The target was an HPt domain-containing protein from Oceanospirillaceae.

Target sequence: MIDLDSLNMLKDIMEEEFQPLIELYIRDSDRRFPEMRQALQEGDCESVRMTVHSFKGASSNVCAVELAEQAYSVEKMAIAGDTAHLRGAIDELEQSYLRVRQQLNSLL

Starting binder sequence: SSDEEEEEELEEELIYFERVYRRLERRFPRLAMKVDRLWDRLEGEDEDEEEEREERWERLDGLIWAAQRLWGVLEYIQEFLDELERRLERAEDD

Folding the sequences together gives this model.
Amino acid sequence: MIDLDSLNMLKDIMEEEFQPLIELYIRDSDRRFPEMRQALQEGDCESVRMTVHSFKGASSNVCAVELAEQAYSVEKMAIAGDTAHLRGAIDELEQSYLRVRQQLNSLL
Amino acid sequence: SSDEEEEEELEEELIYFERVYRRLERRFPRLAMKVDRLWDRLEGEDEDEEEEREERWERLDGLIWAAQRLWGVLEYIQEFLDELERRLERAEDD
């Protein structure tokens, strides 16, 4: 899910600030999934789009490139208003995120 | 009051992450200088063996990647700091 070589290089250049970056990413991302689901329940695809767009950028910054690509796919669904597929796509994205979260925590 | 507690928590978090930002920002000029020095050597004459030149190109790519990554992280933290400031302003205004 994450390229470990890239992630270790990030850890090396950030030194002691790696931990606060990762903790911030996890805190933001844990909050974003309930936020996306609430927005979808309200039919607010633009809020889903904005939230997943932020998650995509943050995921790229922690070297989770595949997760960011999956988030972009969800973002495109939100832009298109494809509510029929959004709920399942958000669930799948969260499962991928949880695997990434486990990898990130292993490096702290 | 809980409003005062929230403002204090926001201020503490802002101070903490501003410090994180400044520490990371300090590393960027050193990476940029390394990139510039390697770039200048590669633009020079092709005097080295091909293997040594390839190793220098790979090293340059690594430094560019590191600088790009650091820049992305700084942007991410800056966006978070901007959000904290907005939340603090709302808490102060009721």

The structures and binding effects described here were all predicted by computation and should not be taken as experimental results.

## Mutant 1

We began with R23P, L24R and A66G. In the binder's first helix, Arg23 formed salt bridges with target Glu16 and Glu17, and Leu24 lay against target Met14 and Glu17. In the second helix, Ala66 touched target Ile13.

The prediction was that this mutant should bind far less tightly than the starting design, which remained our working design. No reliable complex emerged. Proline and glycine both tend to destabilize helices, so the fold itself may have suffered.

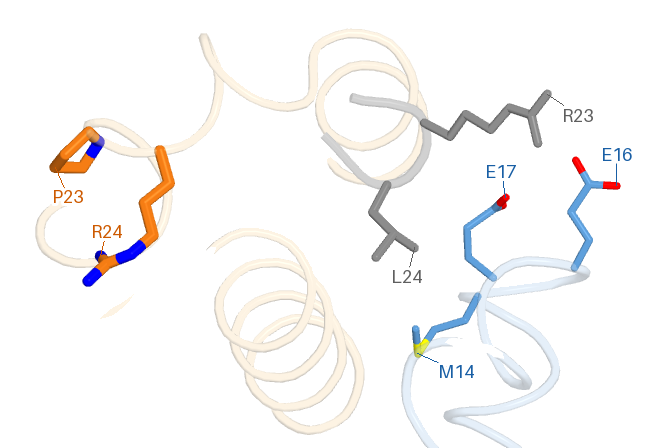
R23P and L24R overlaid on the earlier pose near Met14, Glu16 and Glu17, with old side chains gray, new ones orange and target residues blue. Only one of the repeated predictions is pictured each time, with dashes for its possible hydrogen bonds; the text counts only contacts that most of the models share.

## Mutant 2

Next came F17D, L24N and G72A. The binder's Phe17 rested on target Pro20 and Leu24, its own Leu24 on target Met14 and Glu17, and its Gly72 backbone hydrogen-bonded to target Asn61.

Predicted binding was severely impaired, with no convincing placement of the binder. Polar groups probably covered this greasy surface poorly, and aspartate added negative charge beside an acidic stretch of the target.

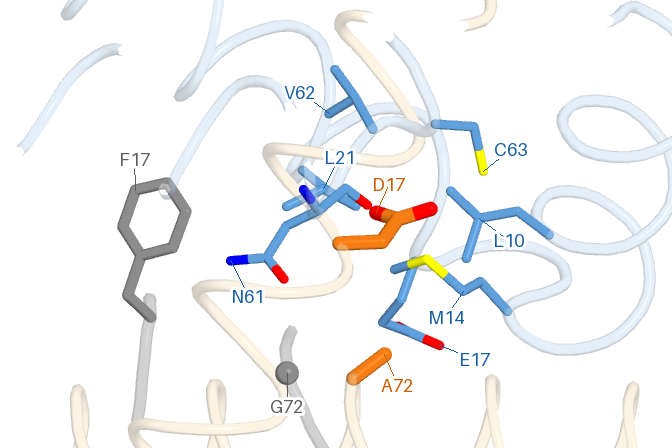
F17D and G72A overlaid on the earlier pose, with target Met14, Leu21 and Asn61.

## Mutant 3

We then looked at R27F, W65N and R69H. Binder Arg27 paired with target Glu15, and Trp65 covered target Ser6, Met9 and Cys63. Arg69 lay along target Leu10 and Asn61, hydrogen-bonding to Asn61 and the Ser60 backbone.

Computed affinity was much lower than the working design's, and the binding mode was uncertain. Phenylalanine could not form a salt bridge and histidine lacked arginine's reach, so either could have contributed.

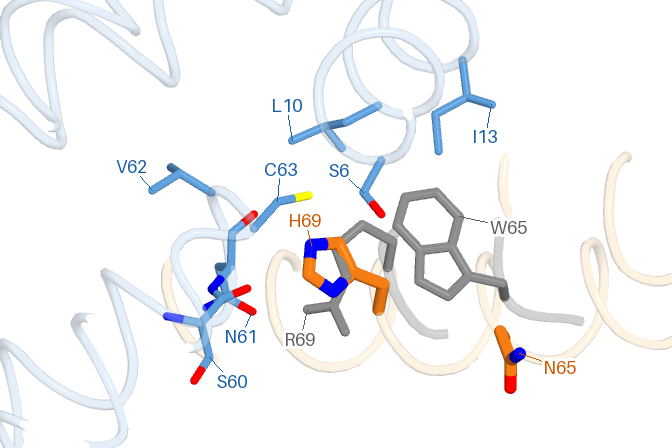
R69H and W65N overlaid on the earlier pose, near target Ser6, Ser60 and Asn61.

## Mutant 4

L70F, G72N and F80M all fell in the second helix. Leu70 only grazed target Ile13, Gly72 held target Asn61 through its backbone, and Phe80 leaned on target Leu24.

What came out was a far looser predicted binder, without a dependable pose. Added bulk at 70 or 72 may have crowded the interface.

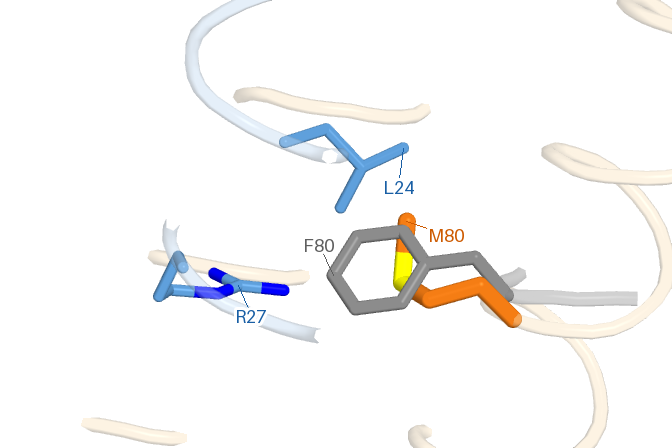
F80M beside target Leu24 and Arg27.

## Mutant 5

This mutant carried E13R, Y16V and W65Q. Binder Glu13 formed a salt bridge with target Arg27, Tyr16 sat on target Pro20, and Trp65 on target Ser6, Met9 and Cys63.

By prediction, it should bind much more weakly, and it found no settled position. Plausibly, the charge reversal turned attraction into repulsion while the loss of the rings reduced packing.

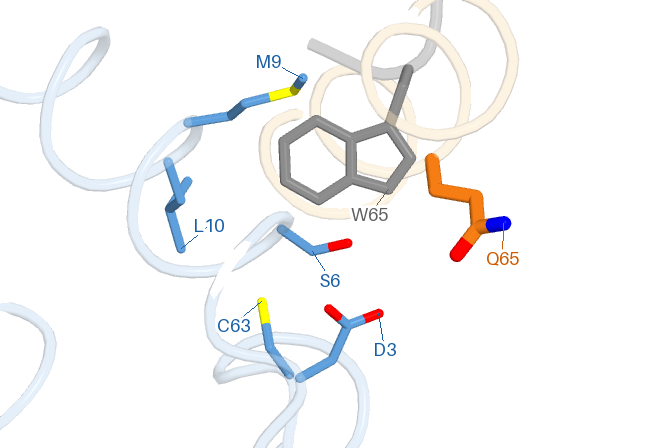
W65Q near target Ser6, Met9 and Cys63.

## Mutant 6

Here the mutations were L24W, R27K and F80A. The binder's Leu24 touched target Met14 and Glu17, its Arg27 paired with target Glu15, and its Phe80 met the target's Leu24.

As for binding, the modelled effect was a large loss, and the complex was unresolved. Lysine kept the charge, so the likelier problems were an oversized tryptophan and an undersized alanine.

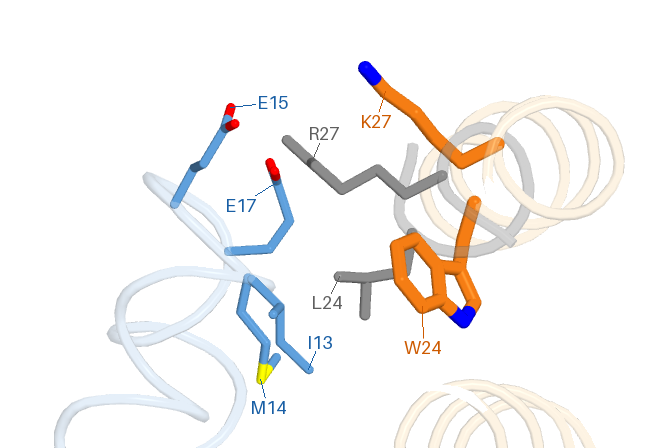
R27K and L24W overlaid on the earlier pose, near target Met14, Glu15 and Glu17.

## Mutant 7

Y16M, A66I and F80Q changed the residues touching target Pro20, Ile13 and Leu24, respectively.

Expected affinity dropped steeply, with no trustworthy arrangement of the chains. Flexible side chains may have replaced the flat rings poorly, and branched isoleucine may not have fitted where alanine did.

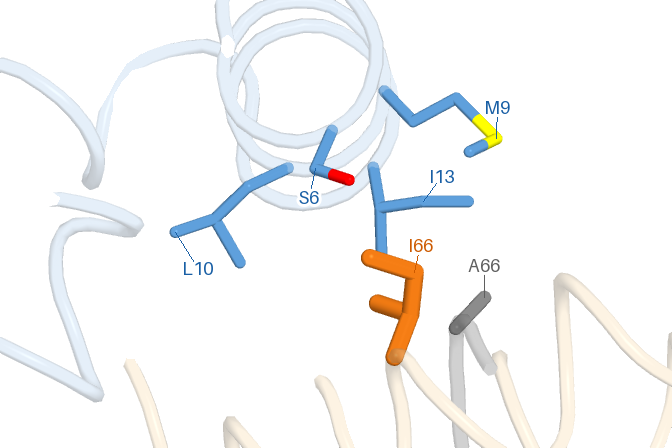
A66I near target Met9, Leu10 and Ile13.

## Mutant 8

We turned to L24M, R69T and G72N. Binder Leu24 contacted target Met14 and Glu17, Arg69 hydrogen-bonded to target Ser60 and Asn61, and Gly72 also bonded to Asn61.

The result was a looser predicted binder than the working design. Met24 kept leucine's contacts and reached target Leu21. Thr69 still touched target Leu10 and Asn61 but made neither hydrogen bond, Asn72 only brushed Asn61, and binder Val73 left target Met14. The lost hydrogen bonds probably outweighed methionine's extra packing.

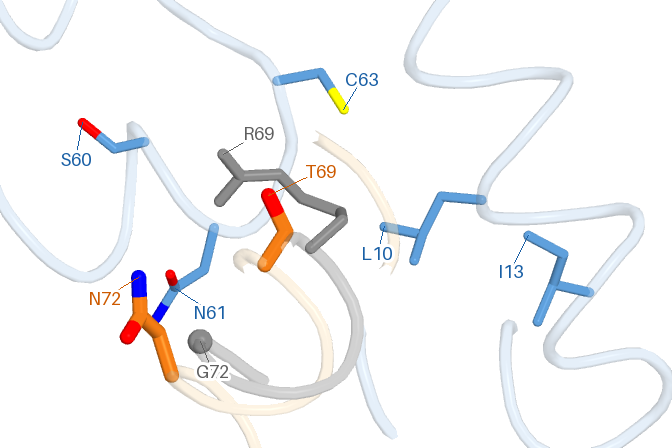
R69T and G72N around target Ser60 and Asn61.

## Mutant 9

Next were F17Y, G72T and V73Q. Phe17 lay on target Pro20 and Leu24, Gly72 bonded to target Asn61, and Val73 nestled against target Met14 and Leu21.

The modelling said this mutant should bind less tightly. Tyr17 preserved the ring's contacts, and Gln73 added packing on target Leu10 and hydrogen bonds to Asn61. However, Thr72 scarcely reached Asn61, and binder Arg69 lost its hold on Leu10 and Asn61's side chain. The new bonds seemed to come at the expense of existing ones.

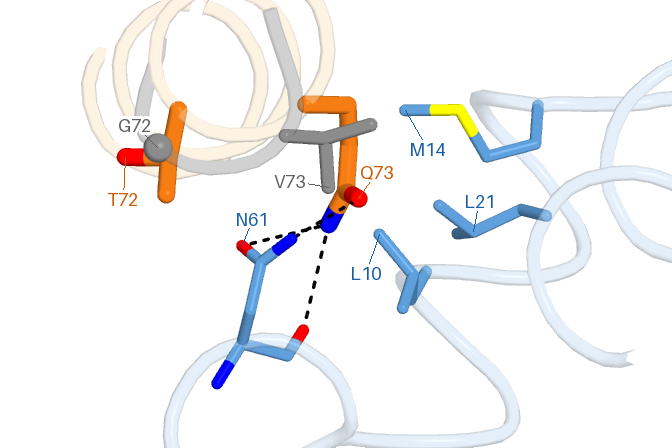
V73Q and G72T with target Leu10, Met14, Leu21 and Asn61.

## Mutant 10

This one combined Y16F, R69L and F80D. Tyr16 covered target Pro20, Arg69 bonded to target Ser60 and Asn61, and Phe80 covered target Leu24.

Binding was predicted to be badly impaired, and no credible pose was found. Leucine's side chain could not hydrogen-bond, and aspartate put a charge against a nonpolar residue, both likelier causes than the mild change at 16.

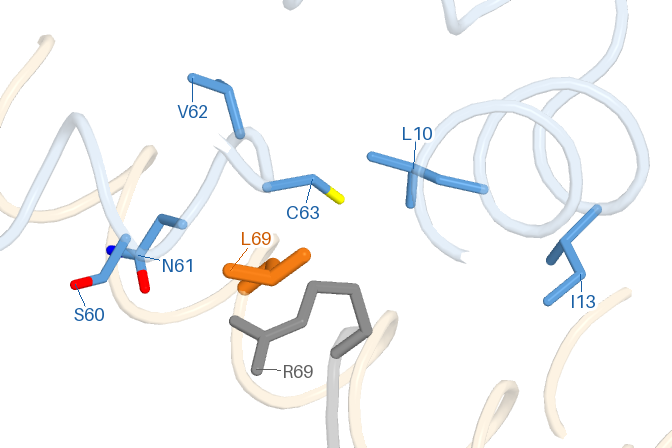
R69L near target Leu10, Ser60 and Asn61.

## Mutant 11

W65L, A66G and F80M each shrank a second-helix residue. Trp65 had touched target Ser6, Met9 and Cys63, Ala66 target Ile13, and Phe80 target Leu24.

Modelled affinity was lower than the working design's. All three replacements merely skimmed the target. Binder Leu31 gained target Ile13 and Val73 gained target Leu10, but Val20 lost target Pro20, and Arg69 lost Leu10 and its bond to Asn61. Thinner packing apparently let the binder shift.

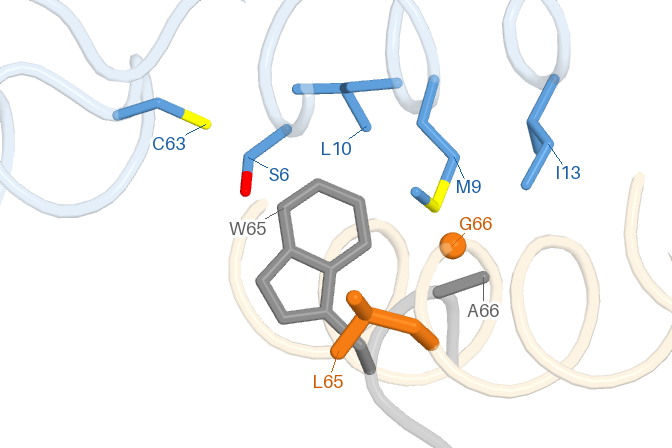
W65L and A66G facing target Ser6, Met9 and Ile13.

## Mutant 12

We moved on to R27K, A66L and R69K. Binder Arg27 paired with target Glu15, Ala66 sat against target Ile13, and Arg69 bonded to target Ser60 and Asn61.

This yielded a much looser predicted binder with no well-defined complex. The charges were preserved, which suggested a problem of shape, perhaps leucine's bulk or the loss of arginine's broad tip at 69.

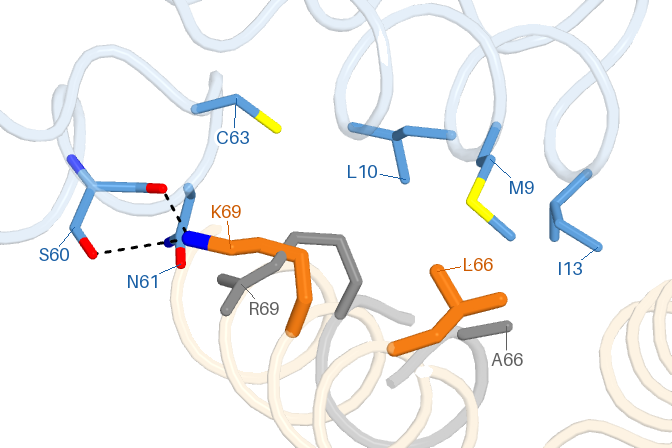
R69K and A66L near target Ile13, Ser60 and Asn61.

## Mutant 13

E13G, R23Q and G72S altered the salt bridge to target Arg27, those to target Glu16 and Glu17, and the residue whose backbone held target Asn61.

According to the prediction, this mutant should bind far more weakly, and its placement was unreliable. Removing charge pairs along the first helix could have been responsible, as could a side chain at 72.

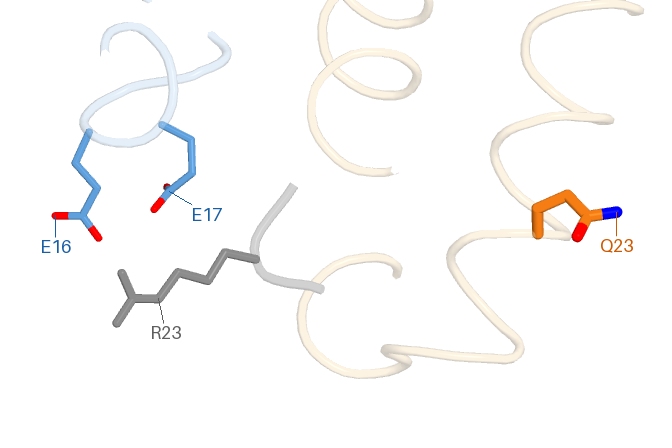
R23Q overlaid on the earlier pose beside target Glu16 and Glu17.

## Mutant 14

Then came Y16I, G72L and Y76M. Tyr16 touched target Pro20 and Gly72 target Asn61. Tyr76 lay among target Leu21, Leu24 and Ala58, hydrogen-bonding to Asp28.

In binding terms, the computed loss was large, with no clear pose. Leucine may have blocked the close approach to Asn61, and methionine may have filled the ring's space poorly.

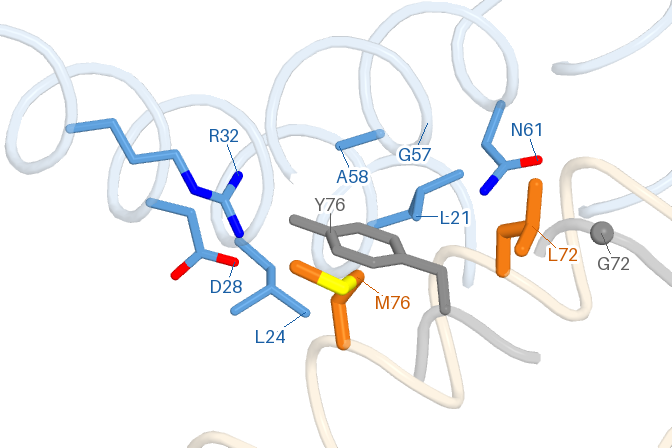
Y76M and G72L overlaid on the earlier pose, near target Leu21, Asp28 and Asn61.

## Mutant 15

This mutant carried W65F, V73I and Y76F. Trp65 covered target Ser6, Met9 and Cys63, and Val73 touched target Met14 and Leu21. Tyr76 met target Leu21, Leu24 and Ala58 and bonded to Asp28.

Predicted affinity was higher, and this became the working design. Ile73 extended its packing to target Leu10 and Asn61. Phe76 gave up the hydrogen bond but added packing on target Tyr25 and Asp28, while Phe65 kept only target Ser6. Elsewhere, binder Leu31 gained target Ile13, Ala66 drew back from it, Phe17 left target Pro20, and Arg69 lost its bond to Asn61.

Fuller nonpolar packing at the center probably outweighed these losses, though no single mutation could be credited.

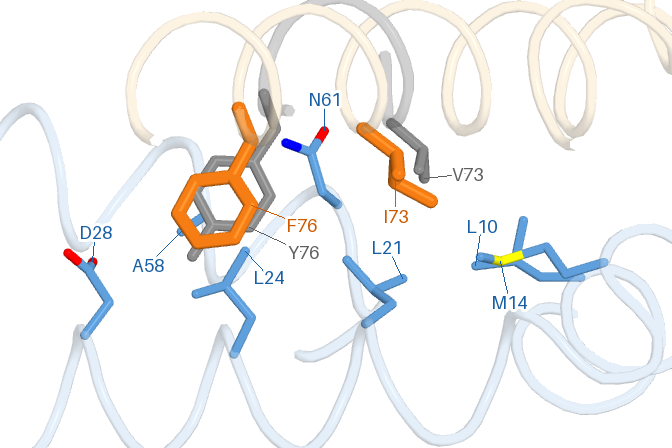
Y76F and V73I against target Leu10, Met14, Leu21, Leu24 and Asp28.

## Mutant 16

On that background came R27Y, A66L and R69Q. Binder Arg27 now paired with target Glu15 and Glu17 and bonded to the target's Ile13 backbone. Ala66 lightly touched target Met9 and Ile13, and Arg69 lay on target Leu10 and Asn61.

The outcome was a far looser predicted binder, lacking a reliable pose, so the working design stayed. Tyrosine removed a charge facing glutamates, and leucine may again have been too large.

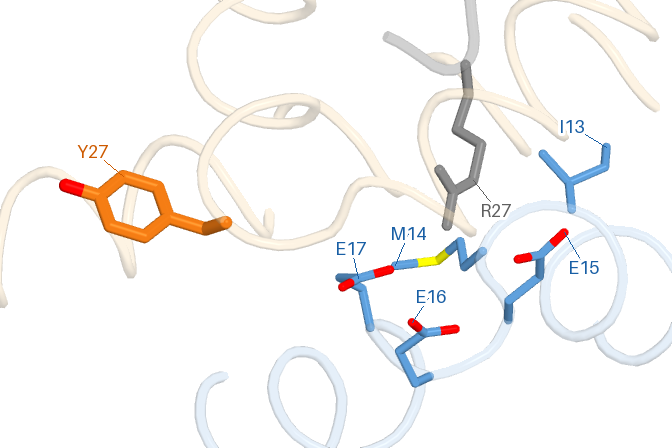
R27Y overlaid on the earlier pose, near target Ile13, Glu15 and Glu17.

## Mutant 17

We next considered E8A, R27K and E45T. Neither Glu8, in the first helix, nor Glu45, in a loop, touched the target consistently. Binder Arg27 engaged target Ile13, Glu15 and Glu17.

The prediction was that this mutant should bind more tightly, and it became the working design. Lys27 kept the Glu15 salt bridge and traded the other polar links for packing on target Ile13 and Met14. Binder Arg30 also paired with Glu15.

Ala8 and Thr45 stayed clear of the target, although shedding negative charge might have helped against an acidic partner. R27K had appeared in two much weaker predicted binders, so its effect evidently could not be judged apart from its companions.

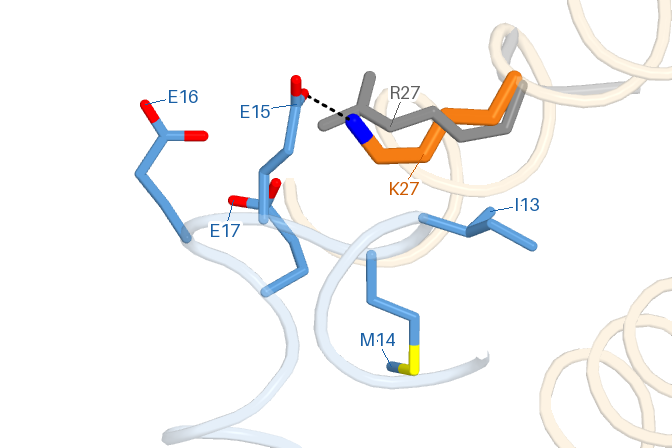
R27K with target Ile13, Met14 and Glu15.

## What the predictions favored

Mutant 17 was the best design overall, carrying E8A, R27K, E45T, W65F, V73I and Y76F. Its interface was confidently modelled, and its predicted binding was far better than at the start.

Final sequence: SSDEEEEAELEEELIYFERVYRRLERKFPRLAMKVDRLWDRLEGTDEDEEEEREERWERLDGLIFAAQRLWGILEFIQEFLDELERRLERAEDD

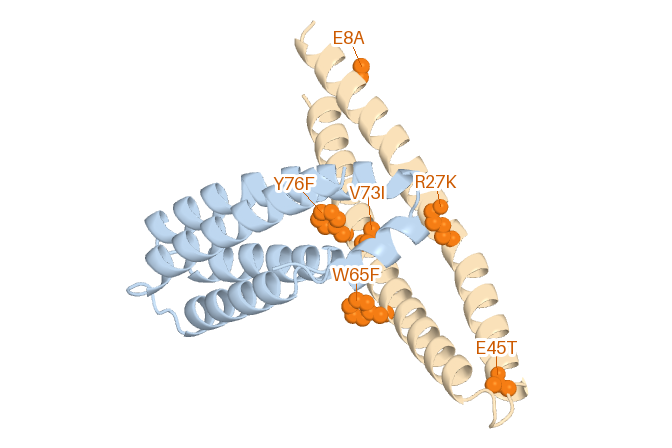
The final complex, with the target pale blue, the binder pale orange and the changed side chains as orange spheres.

The predictions favored a nonpolar center. Binder Ile73 and Phe76 covered the surface running from target Leu10 and Met14 to Leu21, Leu24 and Ala58. Around them, binder Tyr16 and Val20 met target Pro20, Phe17 and Phe80 met target Leu24, and Phe65 met target Ser6. A medium-sized leucine at binder position 24 suited target Met14.

At the rim, they favored complementary charges: binder Glu13 opposite target Arg27, Arg23 opposite target Glu17, and Lys27 and Arg30 opposite target Glu15. Near target Asn61, they favored the binder's long Arg69 and its Gly72, with a small Ala66 beside target Met9.

The changes to avoid were a side chain at 72, bulk at 66, replacement of Arg69, loss of the aromatic rings or rim charges, and polar residues on the nonpolar patch. Because mutations always came in threes, these remained inferences from combinations.